Reading a nanobody interface with a DUF779 protein

A glycine in a short loop was the landmark of this site on the DUF779 domain-containing protein from a Deltaproteobacteria bacterium. With no side chain, it left its backbone open to the binder, a nanobody, beside a helix bearing alanines and arginines. All structures and binding outcomes here came from computation, not experiment.

Target sequence: MRVGATPLAETVVARVRAAHLGDELVFVFGSGCCEGTAPHLFARYTLTPEQEPVGAVAGVGVFADAHVRRLYRDRTIVIDAEADPLADGFSAEIPLGWRFVLRLA

Starting nanobody: QVQLQESGGGLVQAGGSLRLSCAASERLGSNYLFGWYRQAPGKEREFVATITSSGVKDYADSVKGRFTISRDNAKNTVYLQMNSLKPEDTAVYYCAAAEWRDYRTYDYWGQGTQVTVSS

This is the structural model for those sequences.
Amino acid sequence: MRVGATPLAETVVARVRAAHLGDELVFVFGSGCCEGTAPHLFARYTLTPEQEPVGAVAGVGVFADAHVRRLYRDRTIVIDAEADPLADGFSAEIPLGWRFVLRLA
Amino acid sequence: QVQLQESGGGLVQAGGSLRLSCAASERLGSNYLFGWYRQAPGKEREFVATITSSGVKDYADSVKGRFTISRDNAKNTVYLQMNSLKPEDTAVYYCAAAEWRDYRTYDYWGQGTQVTVSS
């Protein structure tokens, strides 16, 4: 599985960093919550042994478990962002009115 | 280990201009992000501007139209041109970079440069 990002998603990462100085940011696919395989940006996240690196976006590592890596084997996925001031969830961009989304290349 | 060094801060009258520089001690790899951030006394550090490895730029609403971020890859340097400065732009300005290398995320921060805008 290969990972990319849109320019918009990269700039949203930069905005998130202001609120998380000193925290390591990570993208995680398939964190098991509400949105299936949607990407989540976490600060201070403890990776499980099954979550392996699959790429990077804007200097941030992207991790996925074995199930997600198998699901997107031989595929390129792209992290994008959408403005969504009413979004709910635990991803670090949500308080800024953004939501990271998955696109298939 | 990459080190970032800011320069170009100082005292300027409202309406004036300054150009900040951020020199990196080494060239970053192919997957990175540069950003400028600022922190005024008693406030949280806020986003100012970013430039991605692909050259995409973005700015905080409070500085759009007045500030321009740019990059000189030959010099490993990122710039922030600040025009039409206002007293509320007074802050310590930080250069920061994030880089993915060797299966690790590296975060680099400069020590900051003071910008003071007098009325």

Numbering runs sequentially along each chain, not by an antibody scheme. That glycine, target G59, met the binder's CDR1 and CDR3 loops, while CDR2 and part of the framework lay along the target helix from P7 to A18. Each design was made from, and compared with, the best one so far, called the parent sequence.

Design 1. S54→R + A98→D changed a CDR2 serine that grazed target E10 and a CDR3 alanine that rested on target G59. Predicted affinity decreased sharply, and the starting nanobody remained the parent sequence. No reliable binding pose emerged. Either larger, charged side chain may have been hard to accommodate in this setting, but their effects could not be separated.

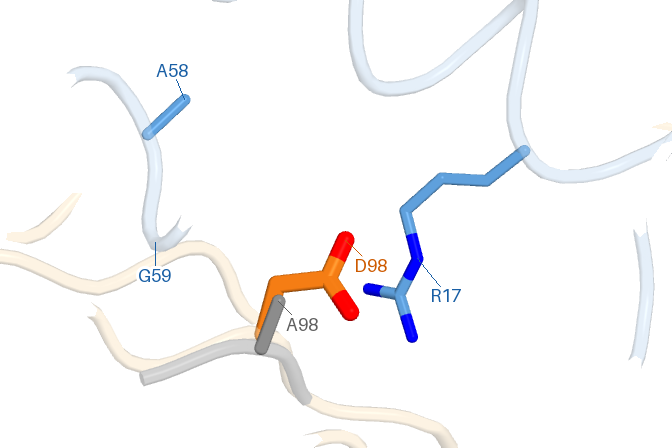
A98→D overlaid on the parent pose, with the old side chain gray, the new one orange, and target R17, A58 and G59 blue. The close-ups each come from a single predicted structure, whose polar contacts are dashed; the text follows the consensus of the predictions, so the two can differ.

Design 2. L33→W + D107→P replaced the CDR1 leucine lying against target A14 and A58, and the CDR3 aspartate that formed a salt bridge with target R17. The result was a large decrease in predicted affinity. The binder could not be placed with confidence. Tryptophan may have been too bulky between the alanines, and proline offered the arginine no charge.

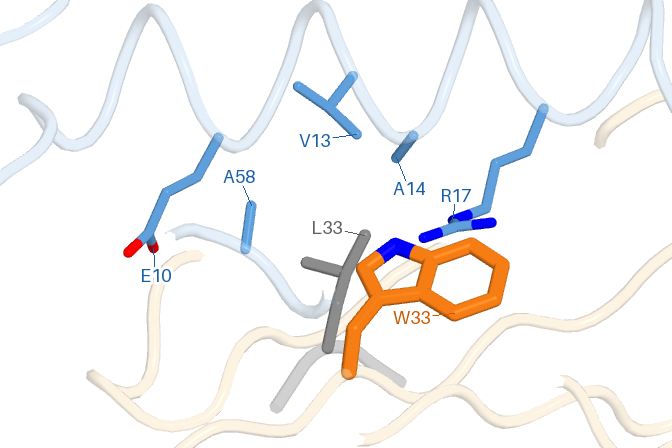
L33→W beside target E10, V13, A14, R17 and A58.

Design 3. L33→D + Y59→L altered the same leucine along with a CDR2 tyrosine whose backbone hydrogen-bonded to target R15. Predicted affinity decreased greatly, and the new contacts were uncertain. A backbone bond can in principle survive a side-chain swap, so suspicion fell more on burying a carboxylate against the target's alanines, although neither mutation was tested alone.

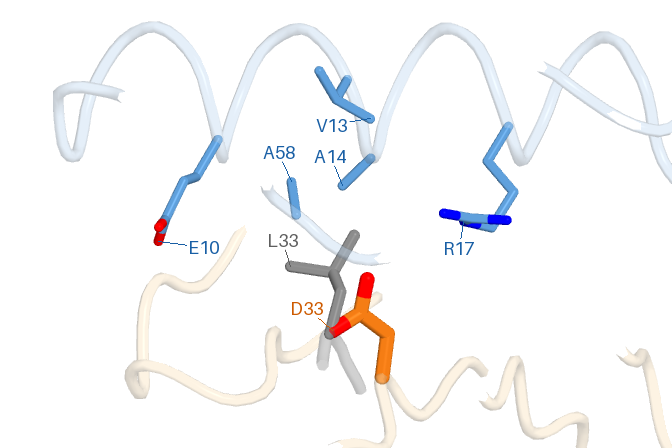
L33→D with target V13, A14, R17 and A58.

Design 4. A96→E + E99→N involved two CDR3 residues: the alanine had no lasting contact with the target, and the glutamate only brushed target G59. A steep decrease in predicted affinity followed, with no dependable pose. The old contacts did not explain this, though a change in the shape of CDR3 was one possibility.

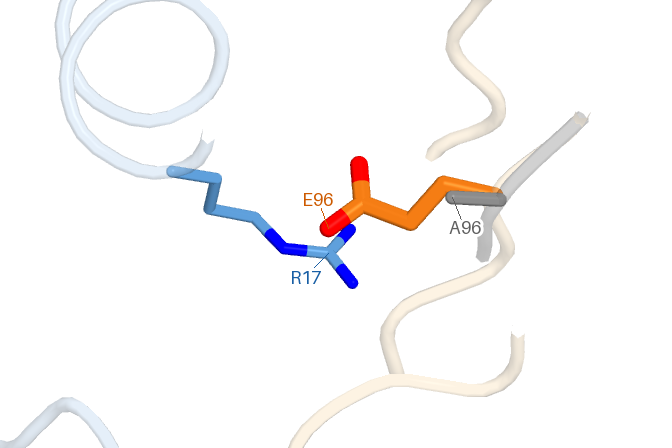
A96→E laid onto the parent pose, with target R17.

Design 5. W100→M + T105→N also lay in CDR3, where the tryptophan spread across target P53, A56, G59, G61 and F63, and the threonine touched target E24. Predicted affinity decreased by a wide margin, and the complex was poorly defined. A flat ring suits a shallow, glycine-rich surface, and flexible methionine probably covered it less well. The asparagine's share was unknown.

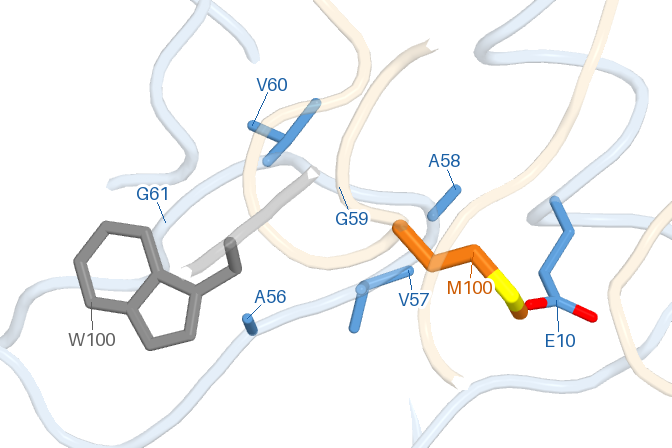
W100→M on the parent pose, near target A56, G59 and G61.

Design 6. L33→R + Y59→W returned to the leucine on target A14 and A58 and the tyrosine whose backbone met target R15. This pair strongly decreased predicted affinity. There was no trustworthy pose to inspect, but an arginine here would have brought positive charge onto a nonpolar patch beside target R17, a plausible source of trouble.

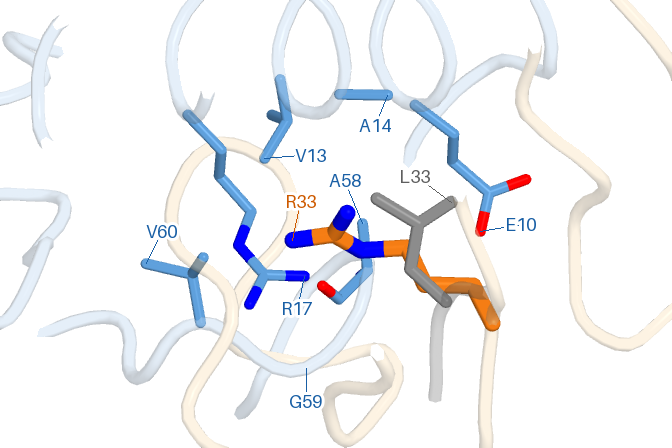
L33→R superimposed on the parent pose, among target E10, A14, R17 and A58.

Design 7. N31→L + T105→N exchanged the CDR1 asparagine that hydrogen-bonded to the backbone of target A56, A58 and G59, plus the threonine against target E24. The decrease in predicted affinity was large, and the binder's placement was unresolved. Leucine is close to asparagine in size but has no amide, so it likely left the target loop's backbone without polar partners.

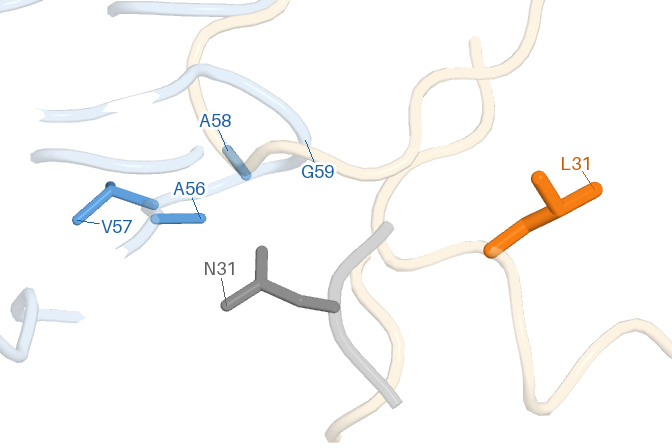
N31→L on the parent pose, facing target A56, V57, A58 and G59.

Design 8. D58→Y + D107→I substituted two binder aspartates. The first, in CDR2, touched target T11 and paired with target R15; the second paired with target R17. Predicted affinity decreased severely, leaving no credible pose. Neither replacement could form a salt bridge, which suggested that at least one of these charge pairs mattered.

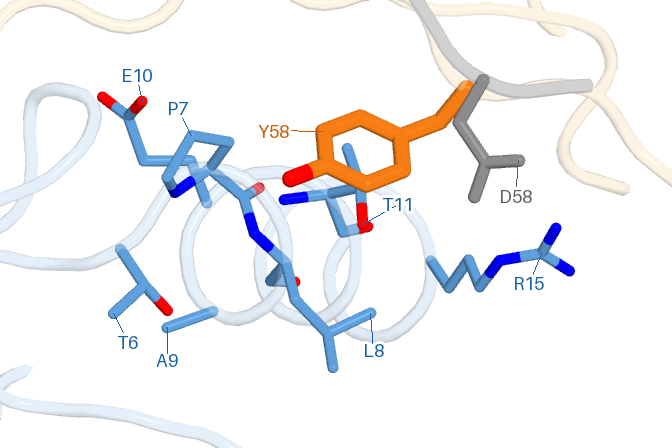
D58→Y overlaid on the parent pose, with target P7, E10, T11 and R15.

Design 9. Y32→I + W100→Q changed a CDR1 tyrosine in light contact with target A58 and G59, and the tryptophan covering the target patch around P53 and F63. Predicted affinity showed a large decrease. New contacts could not be assigned. Trading the broad indole ring for a polar amide seemed the likelier cause, though the tyrosine might also have supported CDR1.

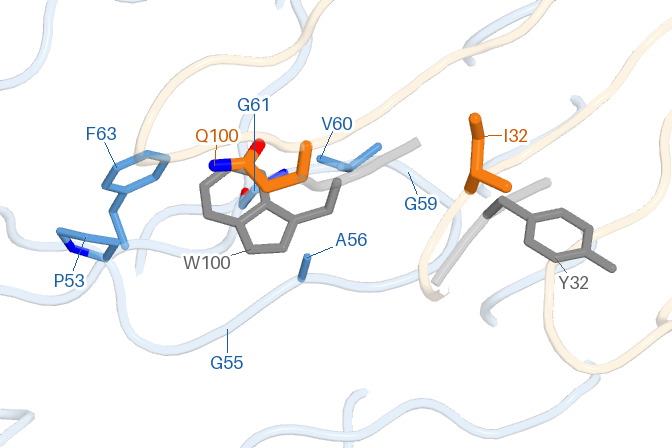
Y32→I + W100→Q with target P53, A56, G59, G61 and F63.

Design 10. L33→E + D58→S replaced the leucine between target A14 and A58 and the aspartate bridging to target R15. Together they decreased predicted affinity substantially, and no clear binding mode remained. In effect, a negative charge had moved from beside an arginine to a mostly nonpolar spot, and both halves of that move were probably costly.

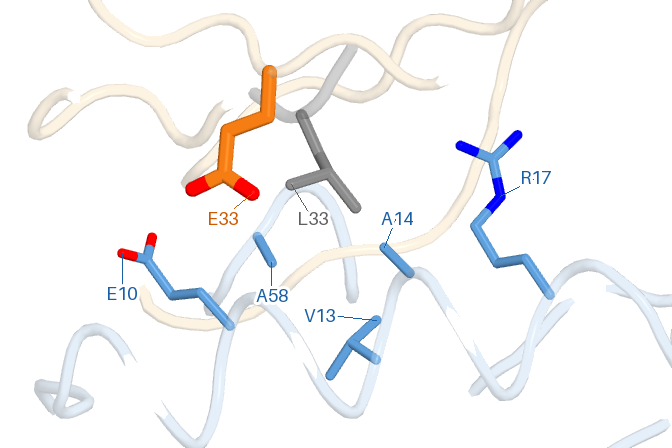
L33→E placed on the parent pose, beside target E10, A14, R17 and A58.

Design 11. N31→F + T50→Y put aromatic rings in place of the asparagine bonded to the target loop and a CDR2 threonine lying on target T11 and A14. Predicted affinity decreased steeply. The pose was unreliable, but phenylalanine could not have supplied the amide's hydrogen bonds, and tyrosine may have crowded the target helix.

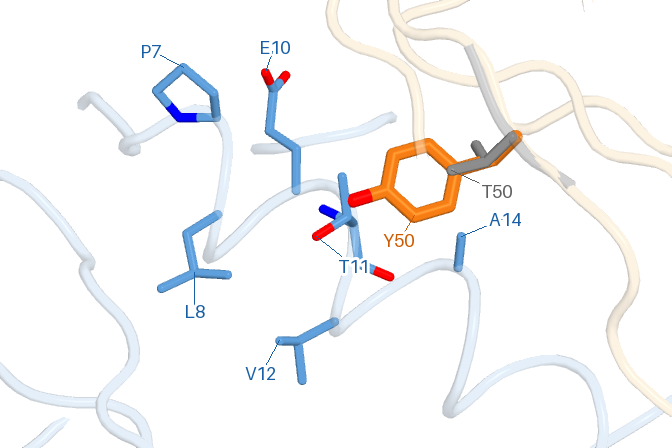
T50→Y on the parent pose, next to target P7, E10, T11 and A14.

Design 12. L33→N + A98→E altered the leucine touching target A14 and A58 and the alanine touching target G59. There was a major decrease in predicted affinity, without a settled pose. Even an uncharged polar residue may have been a poor substitute for binder L33, although the long glutamate could equally have contributed.

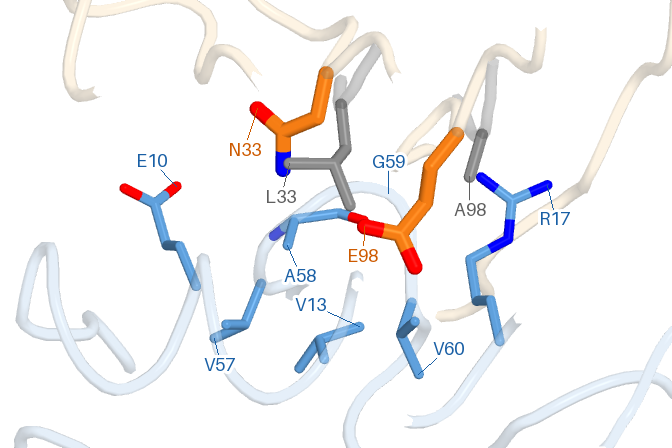
L33→N + A98→E laid onto the parent pose, with target V13, R17, A58 and G59.

Design 13. N31→Y + D58→H changed the asparagine that held the target loop's backbone and the aspartate paired with target R15. Predicted affinity decreased heavily, and the interface could not be modelled reliably. Tyrosine was presumably too large to reproduce the asparagine's close hydrogen bonds, while histidine lacked the negative charge for a salt bridge.

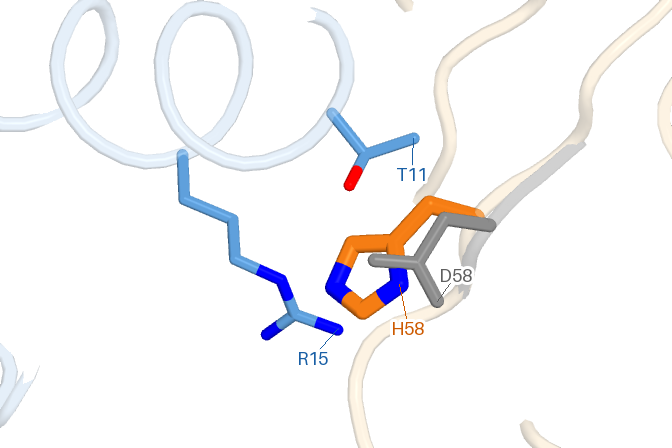
D58→H overlaid on the parent pose, beside target T11 and R15.

Design 14. L33→D + S53→D introduced aspartates at the leucine on target A14 and A58 and at a CDR2 serine that skimmed target E10. A sharp decrease in predicted affinity resulted, with the binder's position in doubt. As in design 3, burying an acid was a likely penalty, and target E10 may have repelled the second aspartate.

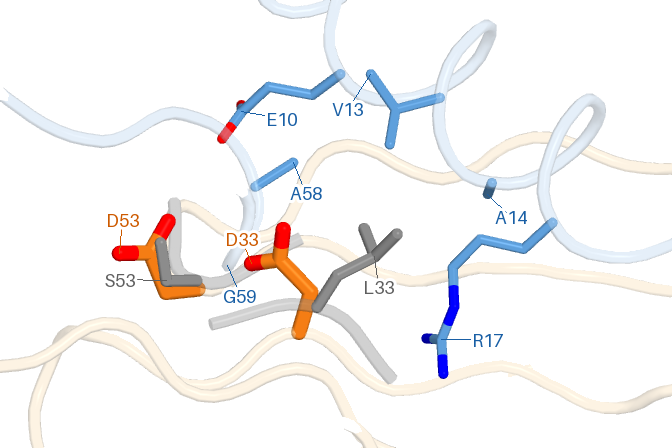
L33→D + S53→D on the parent pose, with target E10, A14, R17 and A58.

Design 15. Y32→R + T105→E replaced the tyrosine at the edge of target A58 and G59 and the threonine against target E24. Predicted affinity decreased greatly, so the parent sequence was still the starting nanobody. No convincing pose was found. Repulsion between the new glutamate and target E24 was one candidate explanation, and a disturbed CDR1 was another.

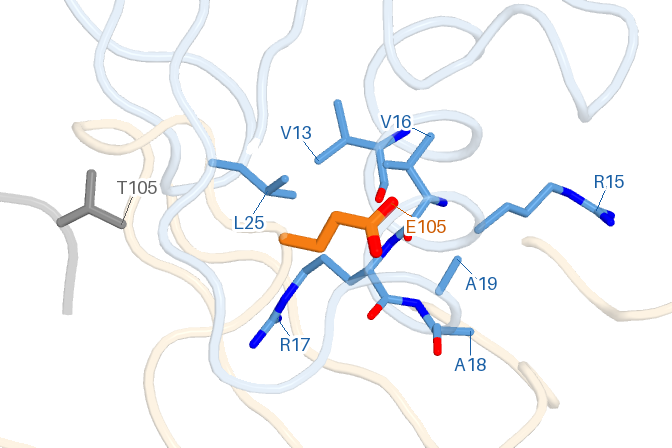
T105→E superimposed on the parent pose, with target V16, R17, A18 and L25.

Design 16. K57→T + Y103→G changed a CDR2 lysine that had no persistent target contact and a CDR3 tyrosine that leaned on target P53. Predicted affinity increased greatly, and this design became the parent sequence. Binder T57 only grazed target T11, and binder G103 made no stable contact, so the new residues' own contacts explained little. Elsewhere, binder T52 gained a hydrogen bond to target E10, the backbone of binder A97 gained one to target R17, and binder W100 bonded backbone to backbone with target G59. Binder T50 lost its contact with target T11. The smaller residues may have let the loops settle closer to the target, but neither mutation could be credited alone.

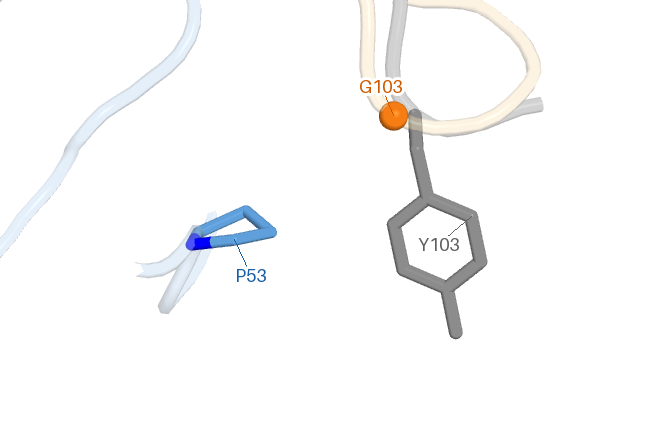
Y103→G beside target P53.

Design 17. A98→D + D107→E were made in CDR3 of the new parent sequence. There the alanine lay against target R17 and G59, while the aspartate paired with target R17, touched target G22 and hydrogen-bonded to that glycine's backbone. Predicted affinity increased, and both mutations were kept. Binder D98 and E107 each formed a salt bridge with target R17, and binder D98 and L33 both packed against it, while the contacts from position 107 to target G22 disappeared. Binder T105 gained a hydrogen bond to the backbone of target G59, and binder F47 shifted from target A14 to A18. Binder Y37 lost its bond to the backbone of target A14 and its contact with target R17. Giving the arginine a second acidic partner probably outweighed those losses. A98→D had also appeared in design 1, so the opposite outcome there likely reflected its companion mutation or the different parent sequence.

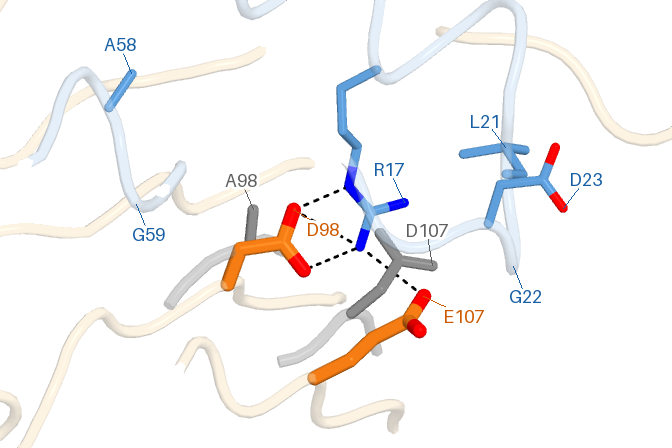
A98→D + D107→E with target R17, L21, G22 and G59.

Design 17 was the best overall, carrying K57→T + A98→D + Y103→G + D107→E. Its predicted affinity was far above that of the starting nanobody, and its interface was modelled with confidence.

Final nanobody: QVQLQESGGGLVQAGGSLRLSCAASERLGSNYLFGWYRQAPGKEREFVATITSSGVTDYADSVKGRFTISRDNAKNTVYLQMNSLKPEDTAVYYCAADEWRDGRTYEYWGQGTQVTVSS

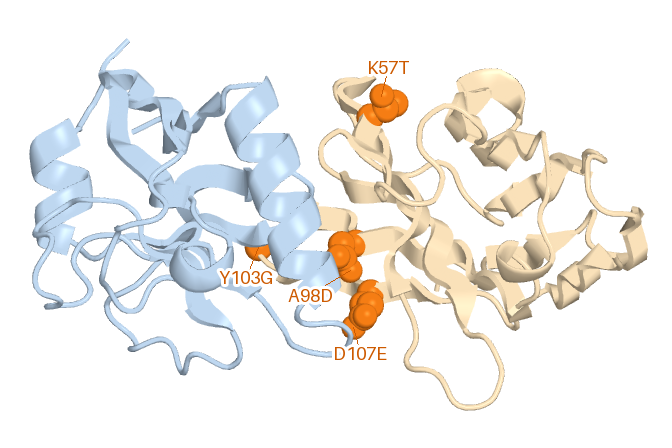
The whole final complex, with the target pale blue, the binder pale orange, and side chains that differ from the start as orange spheres.

On the target's loop and strands, the predictions favored a small amide at binder position 31, hydrogen-bonding to the backbone of target A56, A58 and G59, and a broad aromatic ring at binder position 100. Along the helix, they favored a medium-sized hydrophobic residue at binder position 33, with framework Y37, R45, F47 and W109 covering target A18 and L21. Small hydroxyl side chains at binder positions 52 and 54 suited target E10. The target's arginines were best met by acids: binder D58 for R15, and binder D98 and E107 for R17. Threonine at binder position 57 and glycine at 103 were favored as a pair.

The predictions disfavored designs that put charged, polar or very bulky residues at binder position 33, replaced binder N31 with leucine or an aromatic, gave up the W100 ring, or removed the acids facing the arginines. Because mutations always came in pairs, these preferences remained inferences, firmest where several substitutions at one position pointed the same way.